The target is ParE, a plasmid stabilization system protein from Micrococcales: MTLRVGFHPDAVRELDDAIQWYDQGGQLRGARFRTDVNRVIDRLLEWPESAETIPDAPAGRVFRHAKVPHSHYRLVYYLTDEAVKIVAIAHERRMPLYWSGRD

Our starting binder is an antibody Fv: VH: QVQLQQPGAELVKPGASVKLSCKASGYPFREKNMNWVKQRPGQGLEWIGNILPVIEHIHYNEKFKNKATLTVDTSSSTAYMQLSSLTSDDSAVYYCANIEFDTAYWGQGTLVTVSA VL: DIVMTQAAPSVPVTPGESVSISCRSSKSLQRSKGKIRLYWFLQRPGQSPQLLIYRGSNRYSGVPDRFSGSGSGTAFTLRISRVEAEDVGVYYCLQDIEFPLTFGAGTKLELK

Computed backbone of the complex, before any changes:
């Protein structure tokens, strides 16, 4: 399977914010978070439909979320025939569907 | 306007390594894959691999996984490819390229000459 | 790996002629309801490649309408109507439906 990975600009910003937050908790914690994000993305590229769907998301797309291990974050994404589109790096305490206007 | 800037040439000795640069501007560097492509003189194009800078996610052509190492410096919007254990077979032009579904941009290429 | 075959290594042409360049893949470049994952590039002498066609048939911005792409599945054609001198160079097809990305060997368009 050769889906590409695409990031919404807001998801890029959220990734940066999460890495920075974990770095404040000690050296290498932001790097470990990035590694865990990479591992989740690798699994999604192998098994794109493996993550749980998100109910009540905007019509016309099936949004899914995958837990980033050892963190308070989930990757929120949808699939196209060409890509895994990451729309959010969502903290578990954020309002549900706050990313729903993205893309 | 998208630009991918590469140095024009590198002359290197057999057995050495070289690190090629590709400085990007005019698009969101961190969100787009950077591809590397080899072209030997008078020959066709070979894809080496790509990297998605935001998470440093890399795919290598198996042929090049022990030859090339892809990295990025997101603060300078620069992609790098290191070629190791150089031989005359590594003499070629090396392109960086942004190849997306509906668009593509290429650097001008760096001519690497491995001279015995 | 998907093998991309451009059967003609060169095509001689007189300006004003129309020509077709073929590209075949060892595997379909289109998932059942997906878009065709095929590009055409032109590399003029001494220059880097430039995009002409994406998704099999879509002209990239700024590419003259005398260039057109067609085909599906495993067989693709780039047509150049009324060839001009500036069209001289090597034409490559590229697939990105699976890794590694692979190019055809190229077809050189030469003036007679």
């Amino acid at each position: 399977m050769t889906l590409r990975v695409g990031f919404h600009p807001d998801a890029v910003r959220e990734l940066d914010d999460a890495i920075q937050w974990y770095d404040q908790g000690g050296q290498l914690r932001g790097a470990r978070f990035r590694t865990d994000v990479n591992r989740v993305i690798d699994r999604l590229l192998e098994w794109p439909e493996s993550a749980e769907t998100i109910p009540d998301a905007p019509a016309g797309r099936v949004f899914r979320h995958a837990k980033v291990p050892h963190s308070h974050y989930r990757l929120v994404y949808y699939l196209t025939d060409e890509a895994v589109k990451i729309v959010a790096i969502a903290h578990e305490r954020r309002m549900p569907l706050y990313w729903s206007g993205r893309d | 306007q998208v630009q991918l800037q590469q140095p024009g040439a590198e002359l290197v000795k057999p057995g050495a390594s070289v690190k090629l640069s590709c400085k990007a501007s005019g698009y969101p560097f961190r969100e787009k894959n950077m591809n590397w492509v080899k072209q030997r003189p008078g020959q066709g194009l070979e894809w080496i691999g790509n990297i998605l800078p935001v998470i440093e996610h890399i795919h290598y052509n198996e042929k090049f996984k022990n030859k090339a190492t892809l990295t990025v410096d997101t603060s300078s919007s620069t992609a790098y490819m290191q070629l190791s254990s150089l031989t005359s077979d590594d003499s070629a032009v090396y392109y960086c390229a942004n190849i997306e579904f509906d668009t593509a941009y290429w650097g001008q290429g760096t001519l690497v000459t491995v001279s015995a | 790996d998907i093998v991309m075959t451009q059967a003609a290594p060169s095509v001689p042409v007189t300006p004003g002629e129309s020509v077709s360049i073929s590209c075949r893949s060892s595997k379909s470049l289109q998932r059942s309801k997906g878009k065709i994952r095929l590009y055409w590039f032109l590399q003029r002498p001494g220059q880097s490649p430039q995009l002409l066609i994406y998704r099999g048939s879509n002209r990239y911005s700024g590419v003259p309408d005398r260039f057109s792409g067609s085909g599906s599945g495993t067989a693709f054609t780039l047509r150049i109507s009324r060839v001009e001198a500036e069209d001289v160079g090597v034409y490559y097809c590229l697939q990105d439906i699976e890794f590694p990305l692979t190019f055809g060997a190229g077809t050189k368009l030469e003036l007679k």

Numbering is sequential along each chain. H: and L: mark the antibody's heavy and light chains, and unprefixed residues are the target's. Every structure and change in binding here is a prediction, never a measurement.

The heavy chain meets the strand bearing Val5 and Phe7, and the helices bearing Val12, Asp16, Asn38 and Asp42. The light chain covers the loop residues Met1, Thr2, Asp81 and Glu82. Both chains reach Arg4.

## Variant 1

We begin with H:R30P/H:L52H. H:Arg30 forms a salt bridge with Asp16, and H:Leu52 rests against Val5. This variant seems, by prediction, to bind far less strongly than the starting design. The proline touches Val12 and the histidine hydrogen-bonds to Val5's backbone, but the salt bridge goes, and neighboring residues release Val12. A rigid proline or a polar ring may distort this hydrophobic contact.

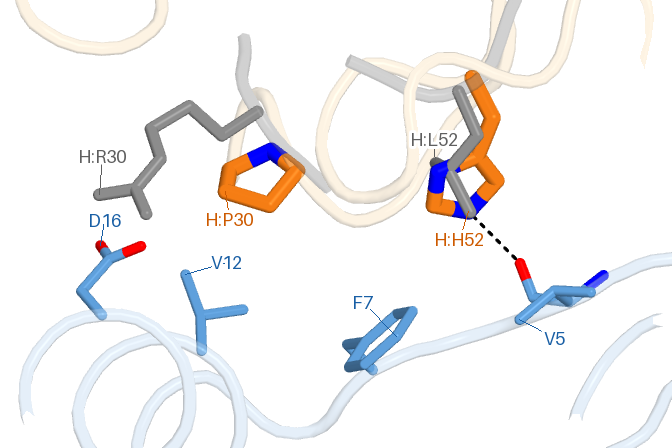
H:R30P/H:L52H near Val5, Phe7, Val12 and Asp16, with old side chains gray, new ones orange and target residues blue. Here and below, any dashes link polar atoms that lie close in one sampled model; only those that persist from model to model count as bonds in the text.

## Variant 2

L:I97Y/L:F99Y changes residues whose backbones hydrogen-bond to Thr2, which L:Phe99 also leans on. The modelled interface is plausibly more stable, so we keep both mutations. L:Tyr97 holds the backbone bond and adds packing on Met1, while L:Tyr99 keeps only the packing. Covering Met1 may outweigh the losses, which include L:Lys35's bonds to Asp81.

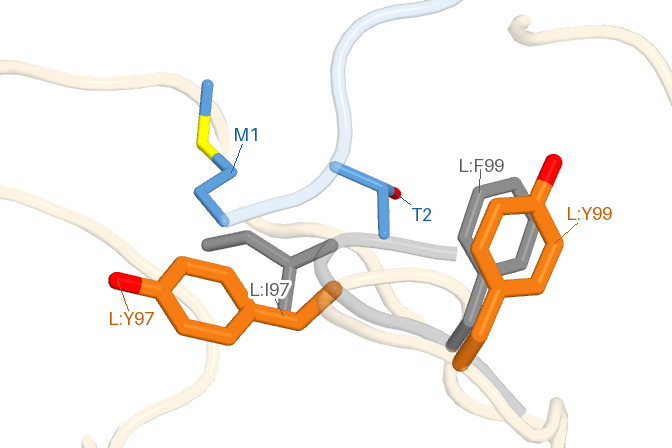
L:I97Y/L:F99Y beside Met1 and Thr2.

## Variant 3

H:L52W/L:Y97F alters the leucine on Val5 and the tyrosine on Met1 and Thr2. We expect this variant to lose much of its affinity. Both replacements keep those contacts, though H:Glu31 leaves Val12. Tryptophan may be too bulky, but the contacts explain little.

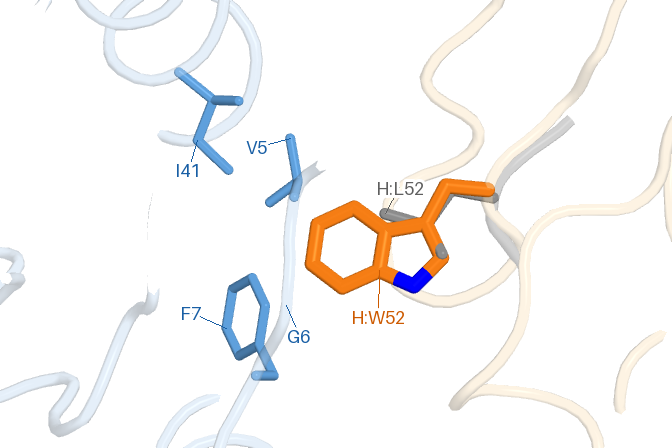
H:L52W with Val5, Gly6, Phe7 and Ile41.

## Variant 4

Next comes H:H57I/L:Y99H. H:His57 touches Asn38 and hydrogen-bonds to Asp42, while L:Tyr99 lies against Thr2. Predicted recognition is far poorer than in the best design so far. No reliable pose emerges, so we can only suspect a cause: isolecine's hydrocarbon side chain cannot bond to Asp42.

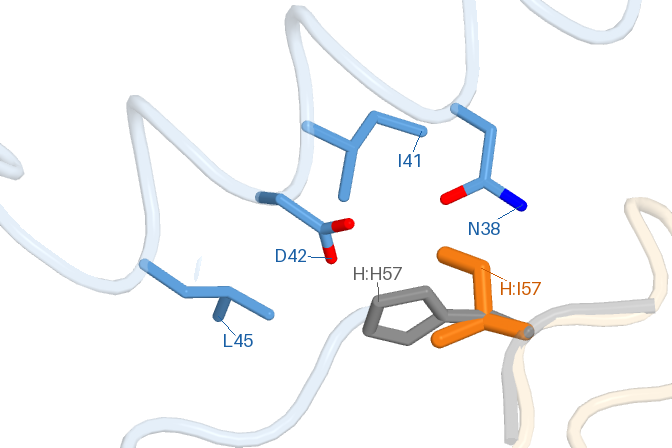
H:H57I with Asn38, Ile41, Asp42 and Leu45.

## Variant 5

H:E100K/L:R55G replaces salt-bridge partners, H:Glu100 for Arg4 and L:Arg55 for Glu82. Swapped into the best design so far, the pair impairs predicted binding. Neither new residue makes lasting contact, and H:Phe101 slips off Arg4 and Glu82. Lost charge pairing is the likely reason.

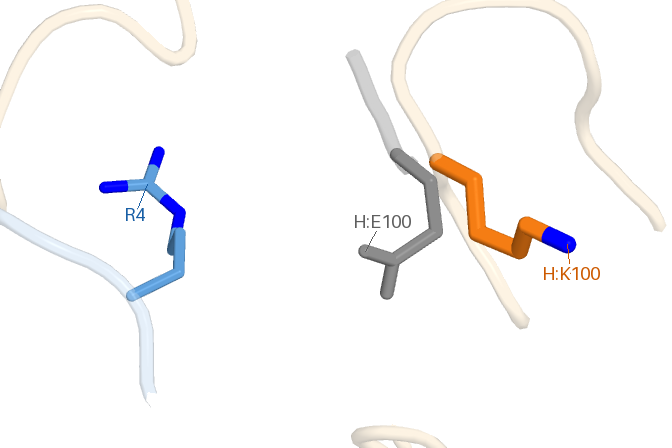
H:E100K near Arg4.

## Variant 6

In L:E98D/L:L101Y, the original glutamate only grazes Thr2, and the leucine has no stable contact. In silico, affinity improves, and both mutations carry forward. The shorter L:Asp98 hydrogen-bonds to Thr2's side chain and backbone, and L:Tyr101 hydrogen-bonds to Arg4. Either could help by giving a polar group a well-placed partner.

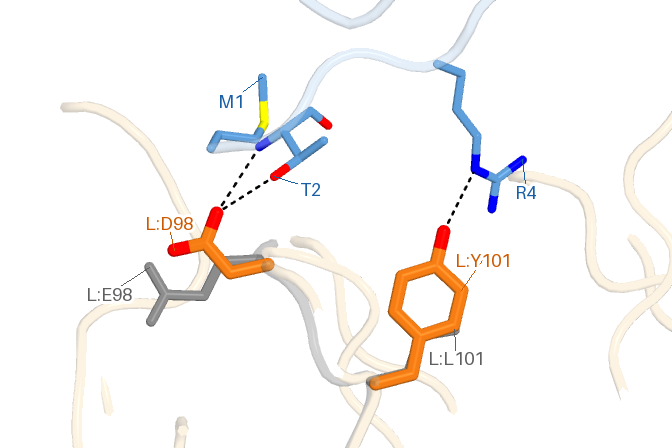
L:E98D/L:L101Y with Met1, Thr2 and Arg4.

## Variant 7

L:R31D/L:Y99S changes the arginine lying on Met1 and the tyrosine on Thr2. The model suggests weaker binding than the best design so far. L:Asp31 still touches Met1 but brings negative charge near Asp81 and Glu82, which probably repel it. L:Ser99 trades packing on Thr2 for a backbone hydrogen bond.

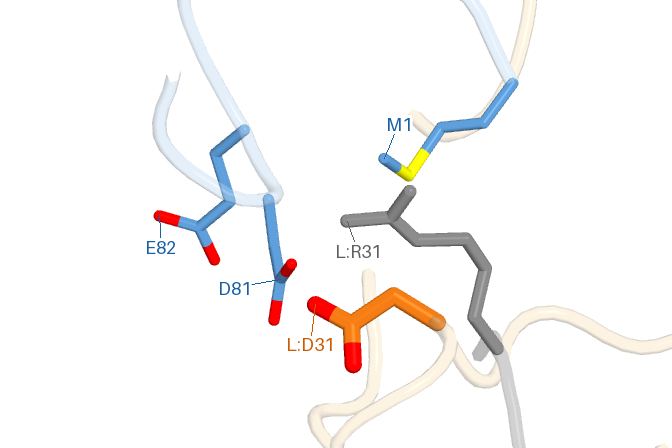
L:R31D near Met1, Asp81 and Glu82, with the old binder overlaid on the new pose.

## Variant 8

H:E56G/L:R31T removes a glutamate that brushes Arg34 and Asn38, along with that same arginine on Met1. The computed interface is plausibly more stable, and this becomes the best design so far. H:Gly56 makes no steady contact. L:Thr31 nestles against Met1, Asp81 and Glu82 and hydrogen-bonds to Asp81, while L:Lys35 forms salt bridges with both acids. A small polar residue may let this loop settle closer, although the glycine could also contribute.

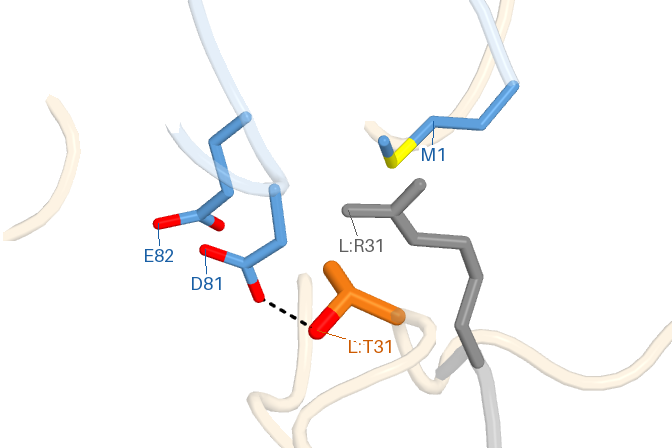
L:R31T near Met1, Asp81 and Glu82, with the old binder overlaid on the new pose.

## Variant 9

L:T31F/L:Y101R replaces the threonine bonded to Asp81 and the tyrosine bonded to Arg4. The prediction is a large loss of affinity. L:Phe31 touches Met1 and Glu82 but lacks the hydroxyl for Asp81, and nearby lysines lose their packing. L:Arg101 sits near Arg4. Both crowding and repulsion are plausible.

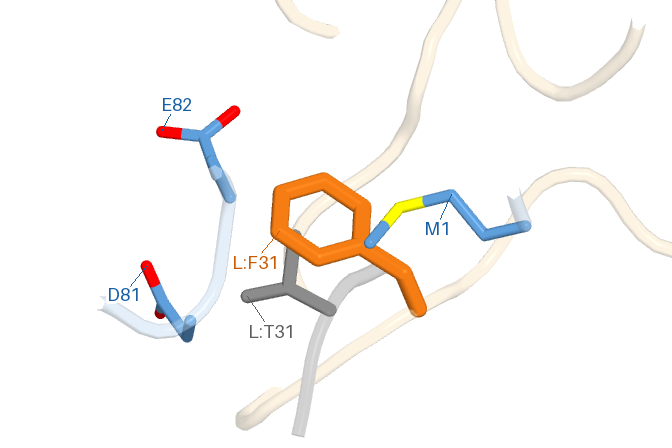
L:T31F beside Met1, Asp81 and Glu82.

## Variant 10

With H:E100G/H:F101Q, we change the glutamate paired with Arg4 and the ring lying on Arg4 and Glu82. Modelled recognition is much poorer. The glycine scarcely reaches Arg4, and the glutamine packs on Arg4 alone. Giving up both the charge and the broad aromatic surface probably loosens the loop's hold.

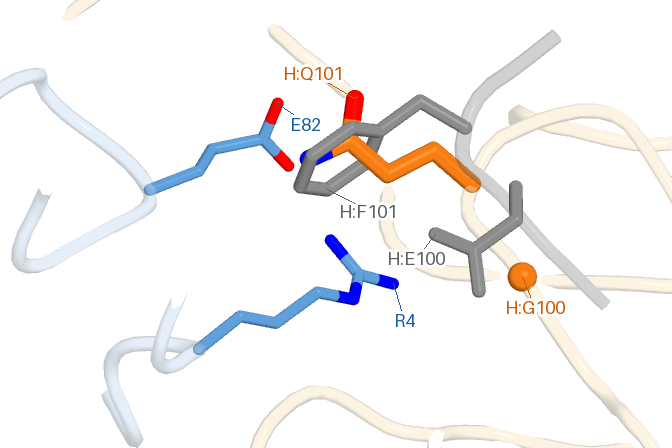
H:E100G/H:F101Q near Arg4 and Glu82.

## Variant 11

Now consider L:R37G/L:Y101K. L:Arg37 pairs with Glu82 while sitting near the like-charged Arg4, and L:Tyr101 hydrogen-bonds to Arg4. The change sharply impairs computed binding. Glycine abandons the salt bridge, and lysine puts a new positive charge beside Arg4, probably offsetting any relief from removing the arginine.

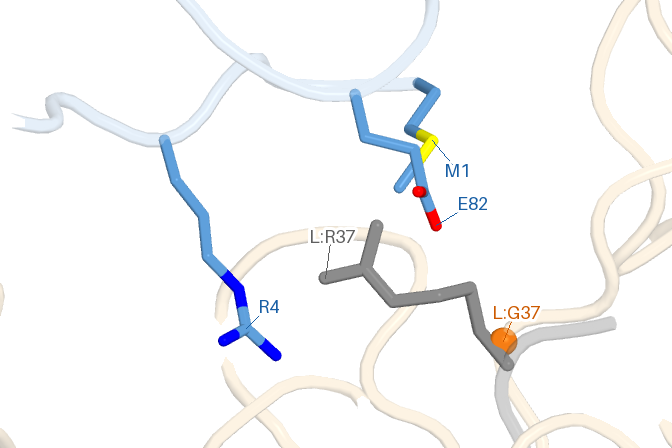
L:R37G with Met1, Arg4 and Glu82.

## Variant 12

H:L52I/L:D96I alters the leucine on Val5 and an aspartate salt-bridged to Arg4. In silico, affinity falls steeply. H:Ile52 still meets Val5, whereas L:Ile96 hardly touches Arg4. The missing salt bridge is the clearer suspect, though isoleucine's different branching at H:52 may matter too.

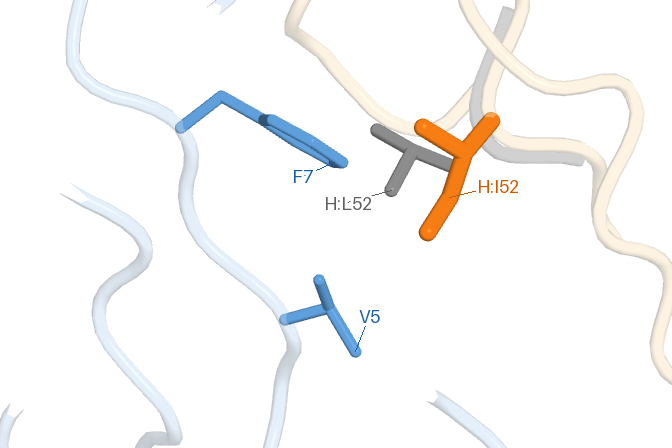
H:L52I beside Val5 and Phe7.

## Variant 13

L:R55F/L:Y97L replaces the arginine paired with Glu82 and the tyrosine holding Met1 and Thr2. Predicted binding seems far weaker than in the best design so far. L:Phe55 only skims Glu82, and L:Leu97 keeps Met1 but loses the backbone bond to Thr2. L:Lys35 also releases Asp81, so several polar anchors appear to fail together.

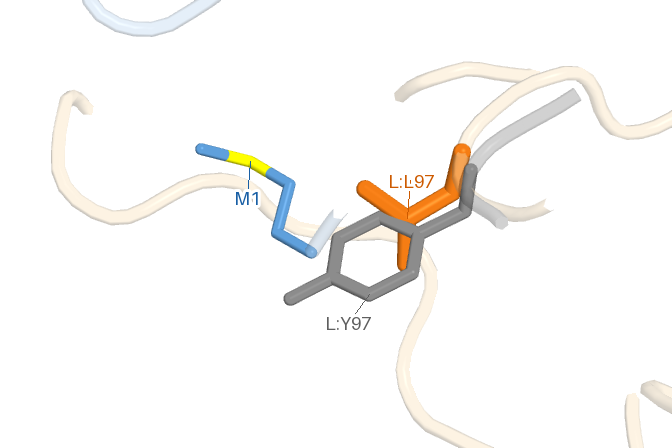
L:Y97L beside Met1.

## Variant 14

H:E100Q/H:F101K revisits the salt bridge to Arg4 and the ring on Arg4 and Glu82. The modelled interface is plausibly less stable. Glutamine, shaped like glutamate but neutral, makes no lasting contact, which suggests that the charge matters. The lysine barely reaches Arg4.

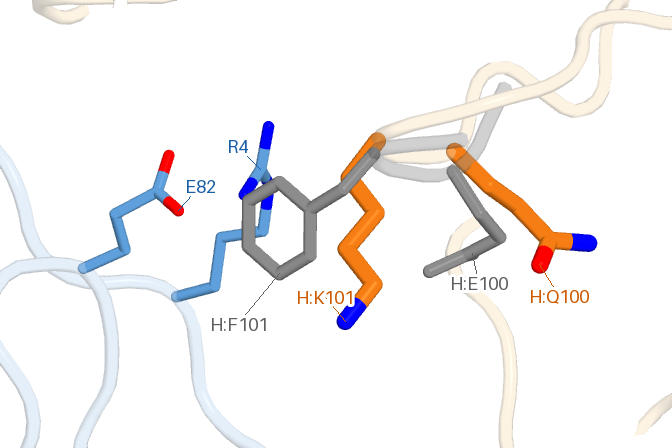
H:E100Q/H:F101K near Arg4 and Glu82.

## Variant 15

In H:R30M/L:R55K, the heavy-chain arginine touches Val12 and pairs with Asp16, while the light-chain one pairs with Glu82. We expect about the same affinity, and the best design so far stays unchanged. Lysine preserves the bridge to Glu82, and methionine keeps only the Val12 contact. The Asp16 bridge therefore looks dispensable.

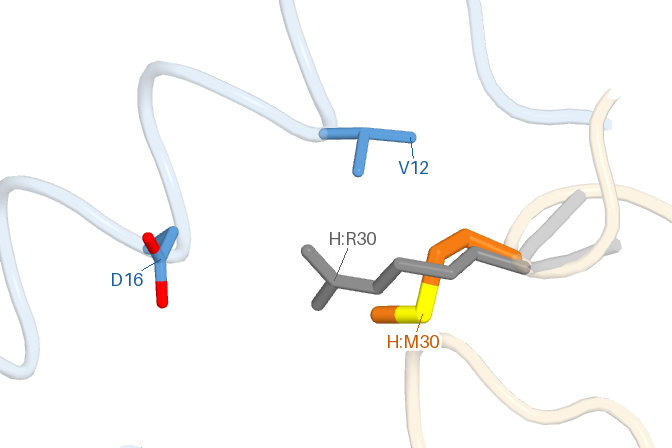
H:R30M with Val12 and Asp16.

## Variant 16

H:L52D/L:R55N replaces the leucine on Val5 and the arginine paired with Glu82. Predicted recognition is far poorer, and the model finds no trustworthy pose. Placing an acid against a hydrophobic surface could be costly, as could removing Glu82's partner.

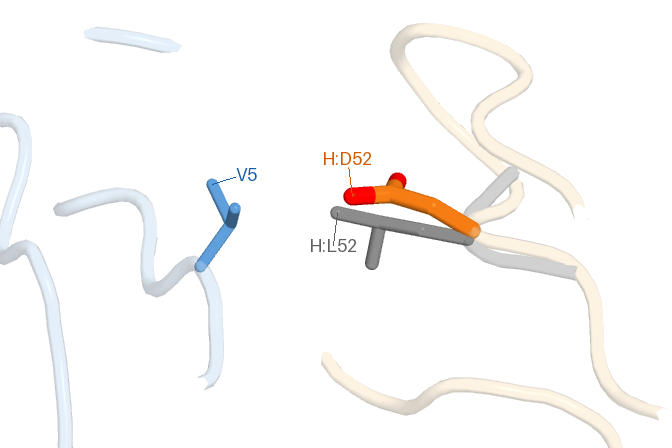
H:L52D near Val5, with the variant overlaid on the earlier design's pose.

## Variant 17

H:F101Y/L:Y99L changes the ring on Arg4 and Glu82 and the tyrosine on Thr2. Swapped in, the pair boosts predicted binding, and we keep it. H:Tyr101 retains the packing and adds a hydrogen bond to Glu82's backbone, while L:Leu99 still covers Thr2. Elsewhere, H:Ile55 gains contact with Leu15, Arg34 and Val37. These additions may outweigh L:Tyr101's lost bond to Arg4.

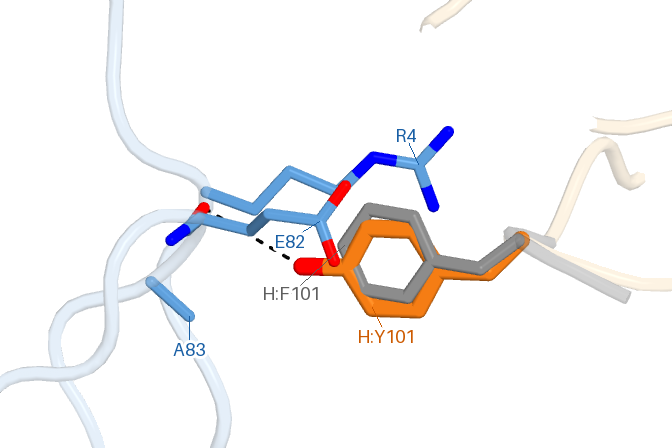
H:F101Y with Arg4, Glu82 and Ala83.

## What the target wants

Variant 17 is the best overall, with a confidently modelled interface and predicted binding far better than the start. It carries H:E56G/H:F101Y and L:R31T/L:I97Y/L:E98D/L:F99L/L:L101Y.

Its sequence is: VH: QVQLQQPGAELVKPGASVKLSCKASGYPFREKNMNWVKQRPGQGLEWIGNILPVIGHIHYNEKFKNKATLTVDTSSSTAYMQLSSLTSDDSAVYYCANIEYDTAYWGQGTLVTVSA VL: DIVMTQAAPSVPVTPGESVSISCRSSKSLQTSKGKIRLYWFLQRPGQSPQLLIYRGSNRYSGVPDRFSGSGSGTAFTLRISRVEAEDVGVYYCLQDYDLPYTFGAGTKLELK

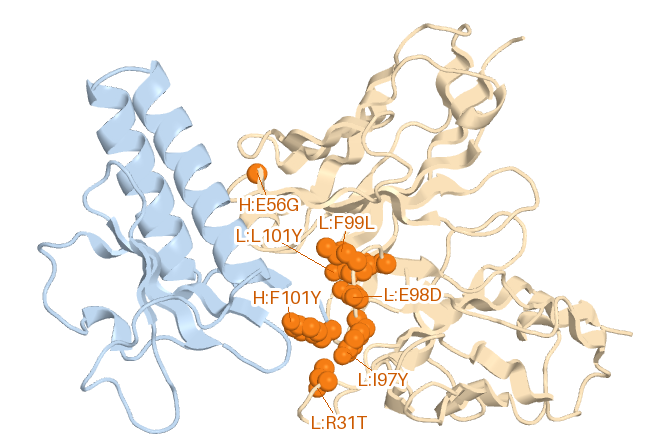
The final complex, with the target pale blue, the binder pale orange and side chains that differ from the start as orange spheres.

Because mutations always come in pairs here, each position's role is an inference. The predictions favor matching the target's charges: acids at H:100 and L:96 for Arg4, and positive side chains at L:35, L:37 and L:55 for Asp81 and Glu82. Small, polar threonine suits L:31, and tyrosine at H:101 spans Arg4 and Glu82.

At Met1 and Thr2, they favor tyrosine at L:97 with its backbone bond intact, aspartate at L:98, and a side chain that packs well, such as leucine, at L:99. Across Val5, Phe7 and the helices, the favored designs retain hydrophobic H:Leu52, H:Val54 and H:Ile55, with H:His57 bonding to Asp42.

The predictions argue against positive charge at L:101 beside Arg4, an acid or bulky ring at L:31, and stripping away the salt bridges to Arg4 or Glu82. Every variant that replaces H:Leu52 also fares far worse in the models, so that leucine is best left in place.